# Minibinder variants against a Rhodobacterales DUF4440 protein

The target was a DUF4440 domain-containing protein from Rhodobacterales.

Target sequence: MTTEDTLWATEELFWTQGADSARAMTAKGAVFVFPYPVGILQGDRIWREDLVAQRWRSVEFSERCDSRERNIAVLAYRASALREGEPGYEAYCTSSYLNDDGTWLRIMHQQTPLTGSHPS

Starting 72-residue minibinder: PKHTRAELEELLKHAMPGSFEFNMHLLTPAQRDRLFARLQEAAASISAEALRENPRLLQEIFAEVYLAVKAE

Predicted structure:
């Protein structure tokens, strides 16, 4: 498995697992940028604010791009996430990972929700 | 209430496309119930047309109530 394959699997777990799993793969000083009004969170506030409070039942990633420069890896993707009995959520997302002594940790995550598309 | 929950949901999806769904998924069912009850109260004197025409107004009302519910 390539590093990129491993990071993509980690990113899927970020969406479908609870806060403990996400925290284990995230740097202490990480910055998350969420849609208004949650906004910008850093460090311990990510976990006190219940980051992605509800685990998604499933997520599909499309339009995937990854970029790696030495010890930095950036994942960019379109997420399509579902939860039972609720409308789906779609967003363009990024996560950046830093290799710290052989361990990849998320240092940044951002979600930009897609607007609903209707002809008009 | 002047606005039903369903009406407010439609208005919010229009005012906050995509981000409304994200924010709903951060709340428990009980928190969602409290959110909509307080939104109904906060918007009781504002017509649906005014909310639709002024999405920033609805966004600000939502943010104030949402953050308060999350803090409880």
């Amino acid at each position: 498995m390539t590093t990129e394959d491993t990071l993509w699997a980690t990113e899927e777990l970020f969406w479908t697992q609870g806060a403990d799993s996400a925290r284990a793969m995230t740097a202490k000083g990480a910055v998350f940028v969420f849609p208004y009004p949650v906004g910008i969170l850093q460090g311990d506030r990510i976990w006190r604010e219940d980051l992605v409070a509800q685990r998604w039942r499933s997520v599909e990633f499309s339009e995937r791009c990854d970029s790696r420069e030495r010890n930095i890896a950036v994942l960019a993707y379109r997420a399509s996430a579902l939860r039972e009995g609720e409308p789906g959520y779609e967003a363009y997302c990024t996560s950046s990972y830093l290799n710290d002594d052989g361990t990849w940790l998320r240092i940044m995550h951002q979600q930009t929700p897609l607007t609903g598309s209707h002809p008009s | 209430p002047k606005h039903t929950r369903a009406e407010l949901e439609e208005l919010l999806k229009h005012a906050m496309p995509g981000s409304f769904e994200f924010n709903m998924h951060l709340l428990t069912p009980a928190q969602r119930d409290r959110l909509f009850a307080r939104l109904q109260e906060a918007a009781a004197s504002i017509s649906a047309e005014a909310l639709r025409e002024n999405p920033r107004l609805l966004q600000e009302i939502f943010a104030e109530v949402y953050l308060a519910v999350k803090a409880e």

The site on the target combined strand residues, including F34, P35, Y89 and P113, with surrounding loops. Every change in binding below, like every structure, was predicted by computation, and none was checked by measurement.

Each variant was made from the template, meaning the best design at that point. Target residues are labelled as such; all others belong to the binder.

## Helix 2 and its surroundings

F20Y/S47T changed a helix 2 residue and a loop residue, neither in steady contact with the target. I'd call it neutral for predicted binding, and the template stayed. Neither replacement engaged the target, which probably explains the tolerance.

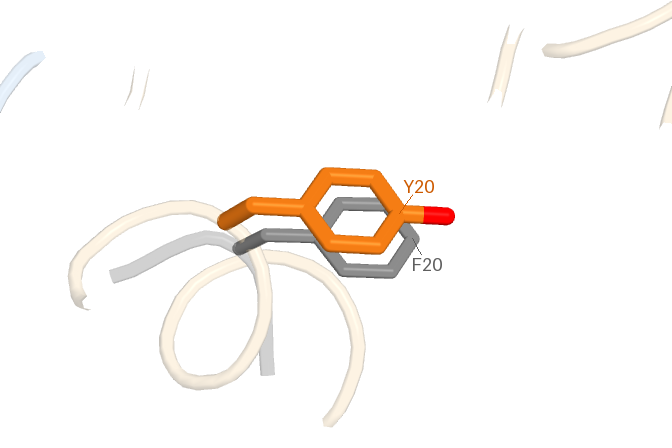
F20Y, with the old side chain gray and the new one orange; target residues, blue in these close-ups, are too distant to appear here. Dashes in these pictures mark polar contacts in a single prediction; the text counts only contacts that most of the models share.

F22L/Q59Y replaced a helix 2 ring lying against target F34, P35, V38 and Y89, and a helix 5 glutamine grazing target Y36. In the modelled complex, it bound far less favorably than the template. No reliable pose emerged. Leucine may have been unable to cover this hydrophobic patch, although Q59Y could also have contributed.

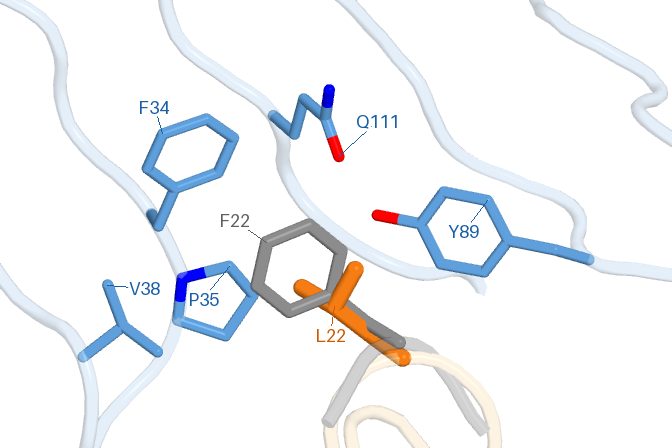
F22L beside target F34, P35, V38 and Y89.

G18L/N23M/Q59Y paired the same Q59 mutation with changes to a loop glycine brushing target Y89, P113 and L114, and a helix 2 asparagine hydrogen-bonded to the target Y36 backbone. Placed in the template, it shifted predicted binding sharply for the worse. All three new side chains found contacts, but P17 left target T115, F62 left target P37, and R32 lost its salt bridge to target E86. The added bulk may have displaced the binder.

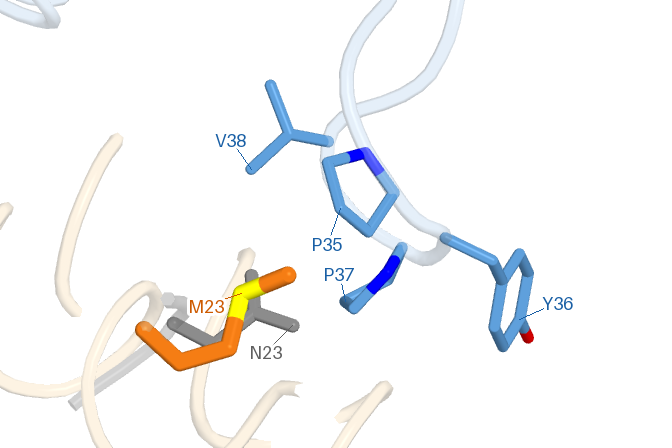
N23M beside target P35, Y36, P37 and V38.

F22M/Y66K replaced the ring on the hydrophobic patch and a helix 5 tyrosine resting on target P37. This binder was expected to bind far less avidly than the template. It could not be placed with confidence, possibly because flexible chains substituted poorly for flat rings.

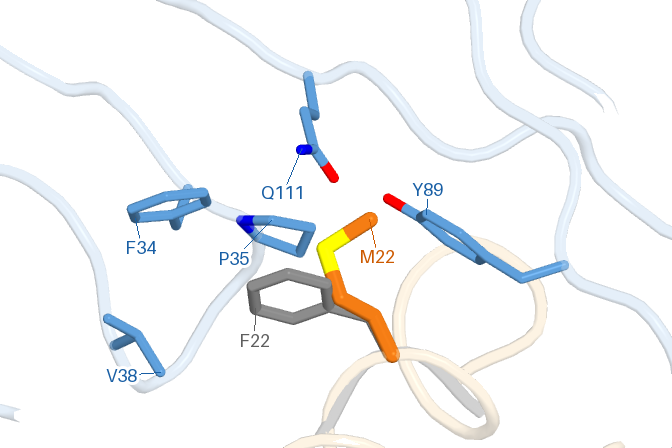
F22M, laid onto the template's pose, with target F34, P35, V38 and Y89.

## Helix 5 and the contacts flanking target P37

R32Y/A63M altered the helix 3 arginine paired with target E86 and a helix 5 alanine against target Y36 and P37. Its predicted effect on binding was strongly unfavorable. With no dependable pose to inspect, a lost salt bridge and crowding at position 63 remained only possibilities.

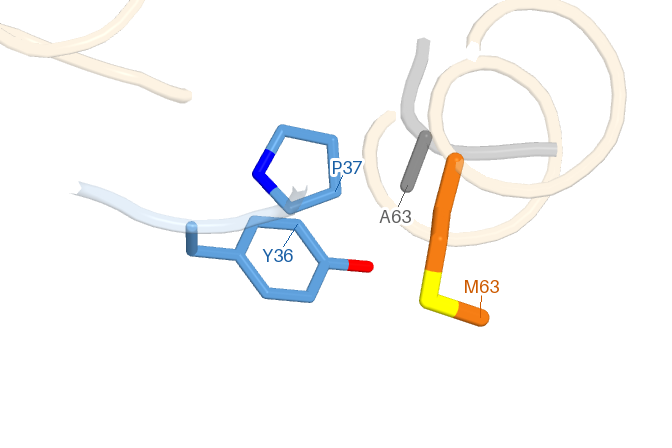
A63M beside target Y36 and P37.

N23A/Y66F/L67F changed the asparagine bonded to target Y36, the tyrosine on target P37, and a helix 5 leucine that scarcely reached that proline. I'd call it a predicted winner, and it became the template. F66 kept the proline contact, F67 settled against target P37 and L51, and K70 gained a hydrogen bond to the target D50 backbone. Aromatic faces suit proline rings, so better packing plausibly outweighed the bond lost at position 23, though no mutation was tested alone.

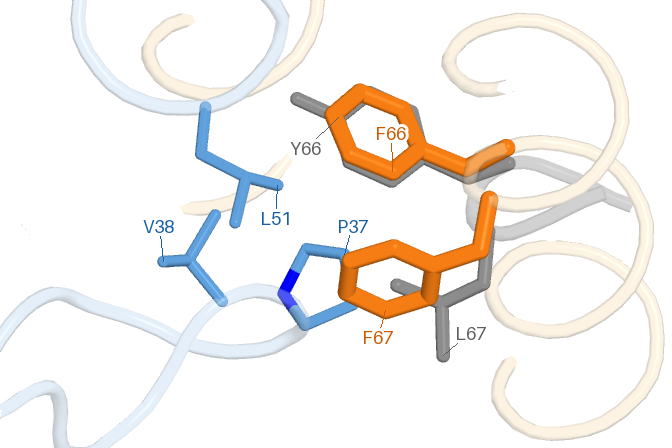
Y66F and L67F with target P37, V38 and L51.

F66Y/F67M/K70R changed both of those rings and the helix 5 lysine bonded to target D50. In the model, it bound much less favorably than the template. Y66 still lay on target P37, but M67 only skimmed it and R70 lost the hydrogen bond, suggesting a looser hold at this end of the helix.

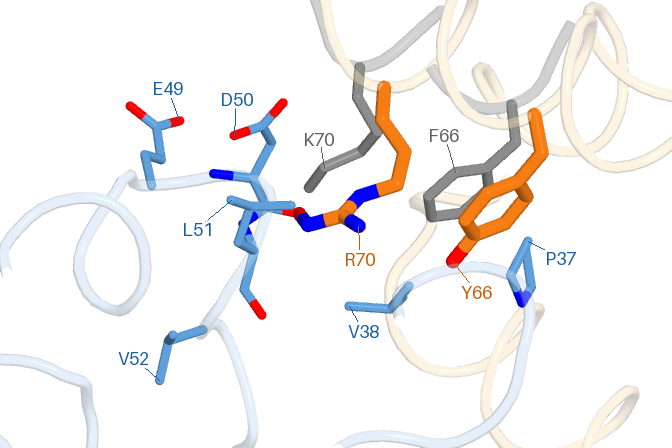
K70R and F66Y with target P37, E49, D50 and L51.

L26Q/R32K/A63V changed a helix 2 leucine lightly touching target V38 and L51 to A53, the arginine paired with target E86, and the alanine on target Y36. It shifted the template's predicted binding unfavorably. Q26 bonded to the target A53 backbone, K32 kept the salt bridge and V63 met target P37, but K70 lost target D50. The branched valine may have nudged helix 5, although the contacts gave no clear explanation.

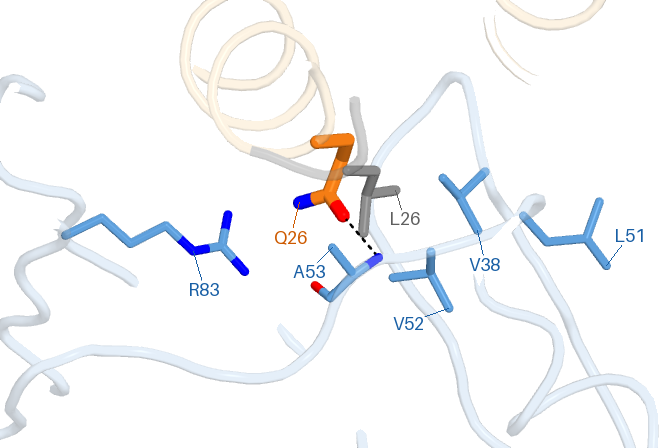
L26Q with target V38, L51, V52 and A53.

F62S/F67M replaced two helix 5 rings on target P37, the second also touching target L51. The binder was expected to bind much less avidly than the template. S62 and M67 merely brushed target Y36 and E49, respectively. M16 reached the proline, but apparently could not make up for the missing rings.

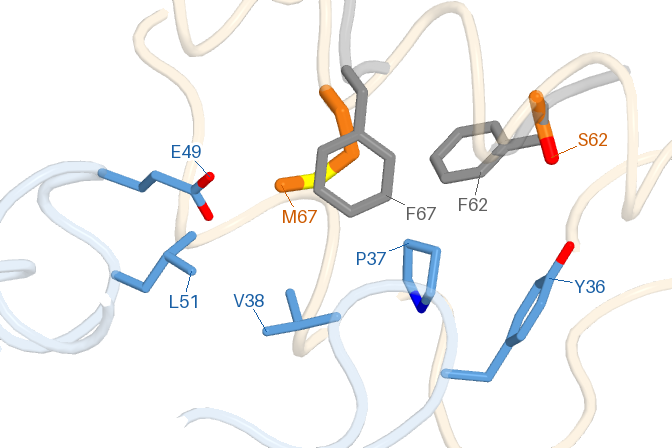
F67M and F62S with target Y36, P37, E49 and L51.

G18W/Q59N/A63M changed the loop glycine near target P113 and L114, and two helix 5 residues against target Y36. The computed effect on binding was very unfavorable. N59 and M63 retained those contacts, while W18 met target G116 and P17 moved from target T115 to S117. Accommodating tryptophan may have forced a costly loop rearrangement.

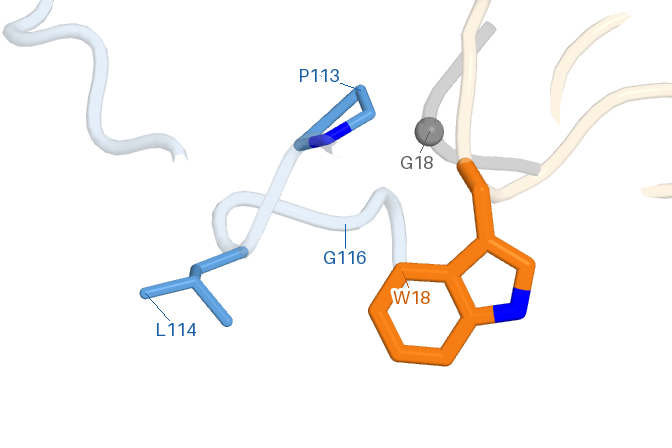
G18W, with the old binder laid onto the new pose, near target P113, L114 and G116.

S45G/L57R/F67L changed a loop serine and a helix 5 leucine, both without steady target contacts, and the ring on target P37 and L51. I'd call it a loser for predicted binding. None of the new residues held a target contact. Losing F67 was the likeliest cause, though the other mutations could have affected the binder's fold.

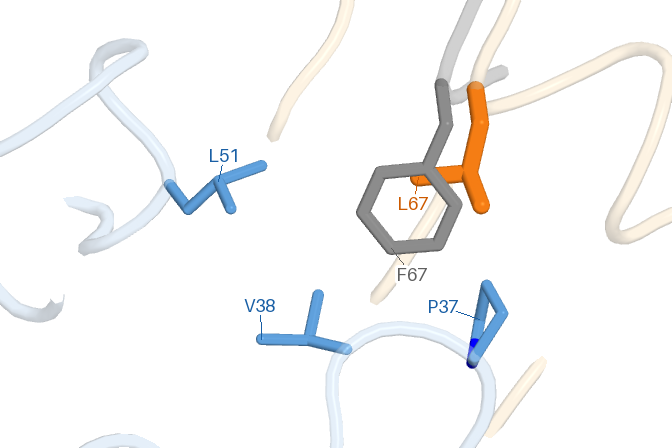
F67L with target P37, V38 and L51.

## Helix 2 and the target's C-terminal segment

E21S/A50D changed residues in helices 2 and 4, neither steadily touching the target. In the modelled complex, it bound more favorably than the template and replaced it. S21 hydrogen-bonded to the target S117 backbone, and E9, K13 and F20 gathered around target H118, while P17 left target T115. The binder's D50 made no steady contact, so the small serine probably let the target's tail settle, although it was not tested separately.

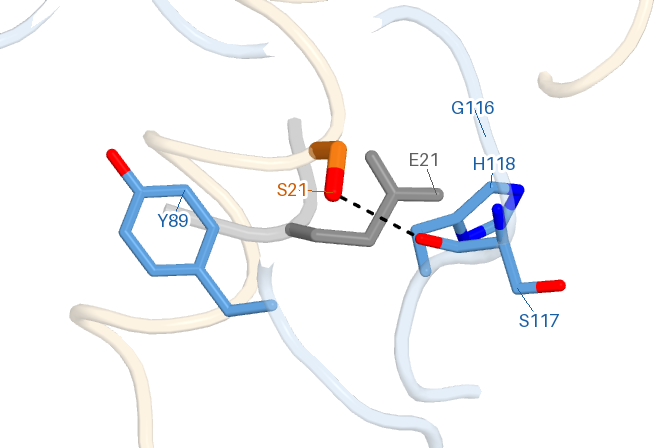
E21S with target Y89, G116, S117 and H118.

G18F/F20Q changed the glycine skimming target P113 to T115 and the ring now on target H118. In the new template, it shifted predicted binding steeply downward. F18 lay against target L114 and T115, and Q20 hydrogen-bonded to target H118, but K13 lost that histidine and K70 lost its bond to target E49. Bulk at position 18 may again have bought local contacts at the expense of others.

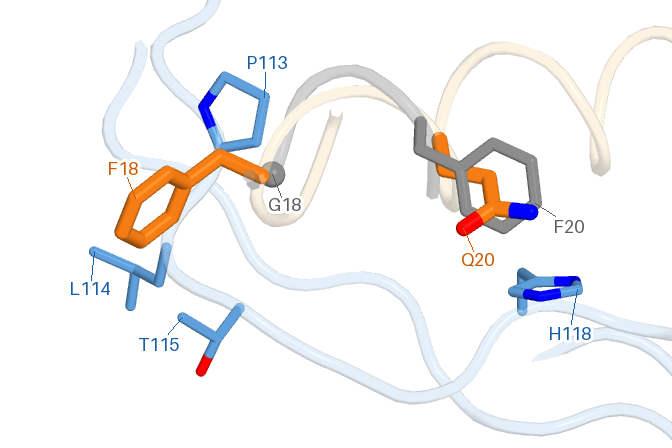
G18F and F20Q with target P113, L114, T115 and H118.

K13S/F22E/F67R changed the helix 1 lysine on target H118 and the rings on the hydrophobic patch and target P37. This binder was expected to bind far less avidly than the template. No trustworthy pose was found, consistent with the cost of pressing charged groups against nonpolar surfaces.

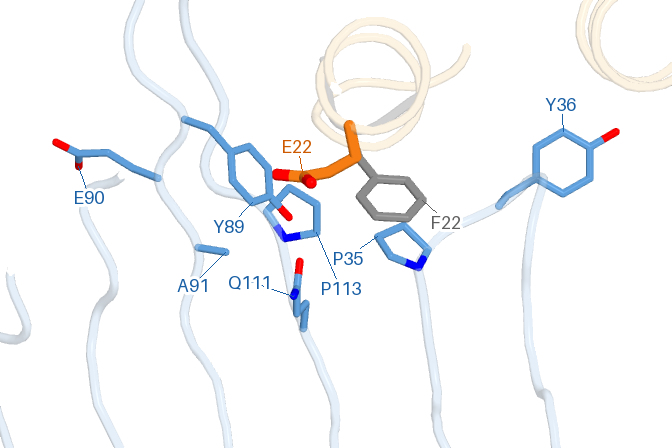
F22E, laid onto the template's pose, with target P35, Y36, Y89 and P113.

F20V/R32K changed the ring on target H118 and the arginine that now touched target P119 and S120 as well as E86. Its predicted effect on binding was unfavorable. K32 kept only the salt bridge, V20 made no steady contact, and E9, K13 and S21 all lost the tail. The shorter side chains probably left that segment unsupported.

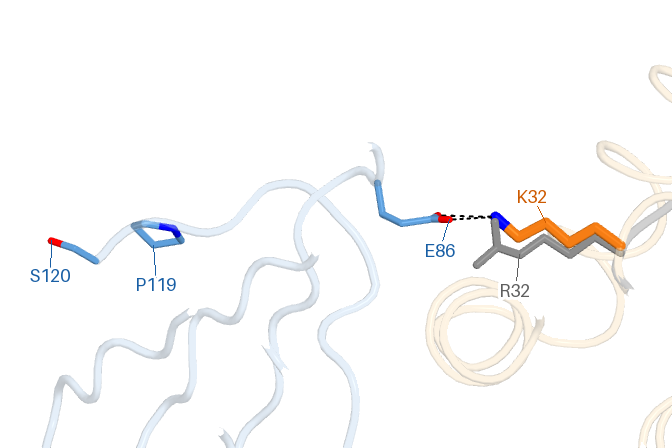
R32K with target E86, P119 and S120.

F20H/L26A/F67Y changed residues resting on target H118, A53 and P37, respectively. I'd call it a predicted loser by a wide margin. Y67 stayed on the proline, but A26 only grazed target L51, H20 had no steady partner, and the contacts with target S117 and H118 disappeared. Reduced hydrophobic packing along helix 2 was a plausible cause.

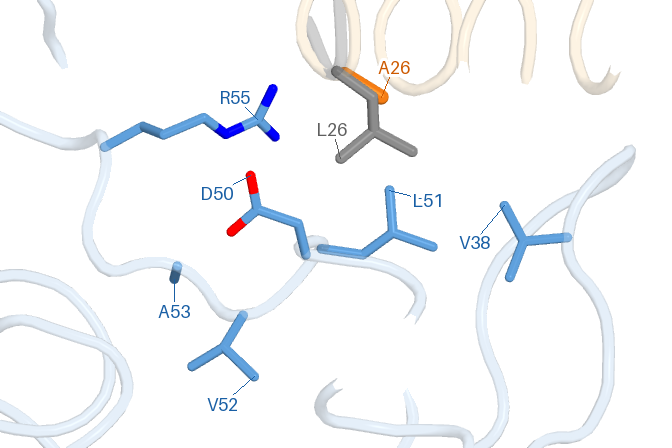
L26A with target V38, L51, V52 and A53.

G18M/F22E changed the glycine near target P113 to T115 and the ring against target F34, P35, V38, Y89 and P113. As modelled, it bound far less favorably than the template. Its pose was uncertain, as with every F22 replacement, and a carboxylate probably suited the hydrophobic patch poorly.

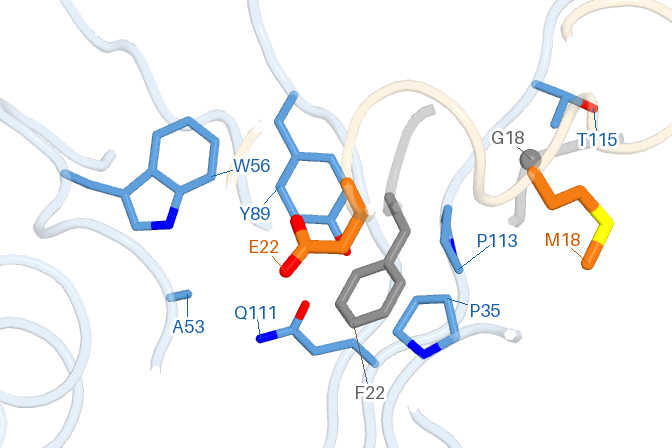
F22E and G18M with target P35, Y89, P113 and T115.

## The whole interface

The best design carried N23A/Y66F/L67F and E21S/A50D. It had a confidently modelled interface and was predicted to bind far better than the starting design.

Final sequence: PKHTRAELEELLKHAMPGSFSFAMHLLTPAQRDRLFARLQEAAASISAEDLRENPRLLQEIFAEVFFAVKAE

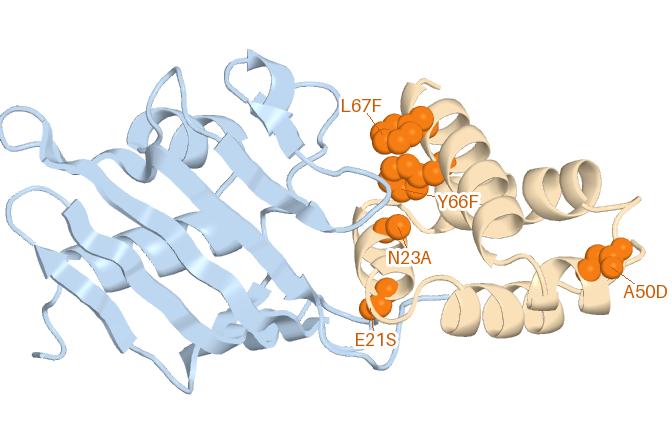
The final complex, with the target pale blue, the binder pale orange and side chains that differ from the start as orange spheres.

The predictions favored an aromatic core: F22 on the hydrophobic patch around target F34, P35 and Y89, and F62, F66 and F67 around target P37. At the edges, they favored a small hydrogen-bonding serine at 21 and a phenylalanine at 20 to hold the target's tail, an arginine at 32 reaching both that tail and target E86, and a lysine at 70 bonding to the backbone of target E49 and D50.

Because mutations always came in groups, these preferences are inferences. The predictions argued against replacing F22, enlarging G18 or A63, making L26 smaller or polar, and removing rings from helix 5. They also disfavored variants that gained local contacts while giving up established ones elsewhere.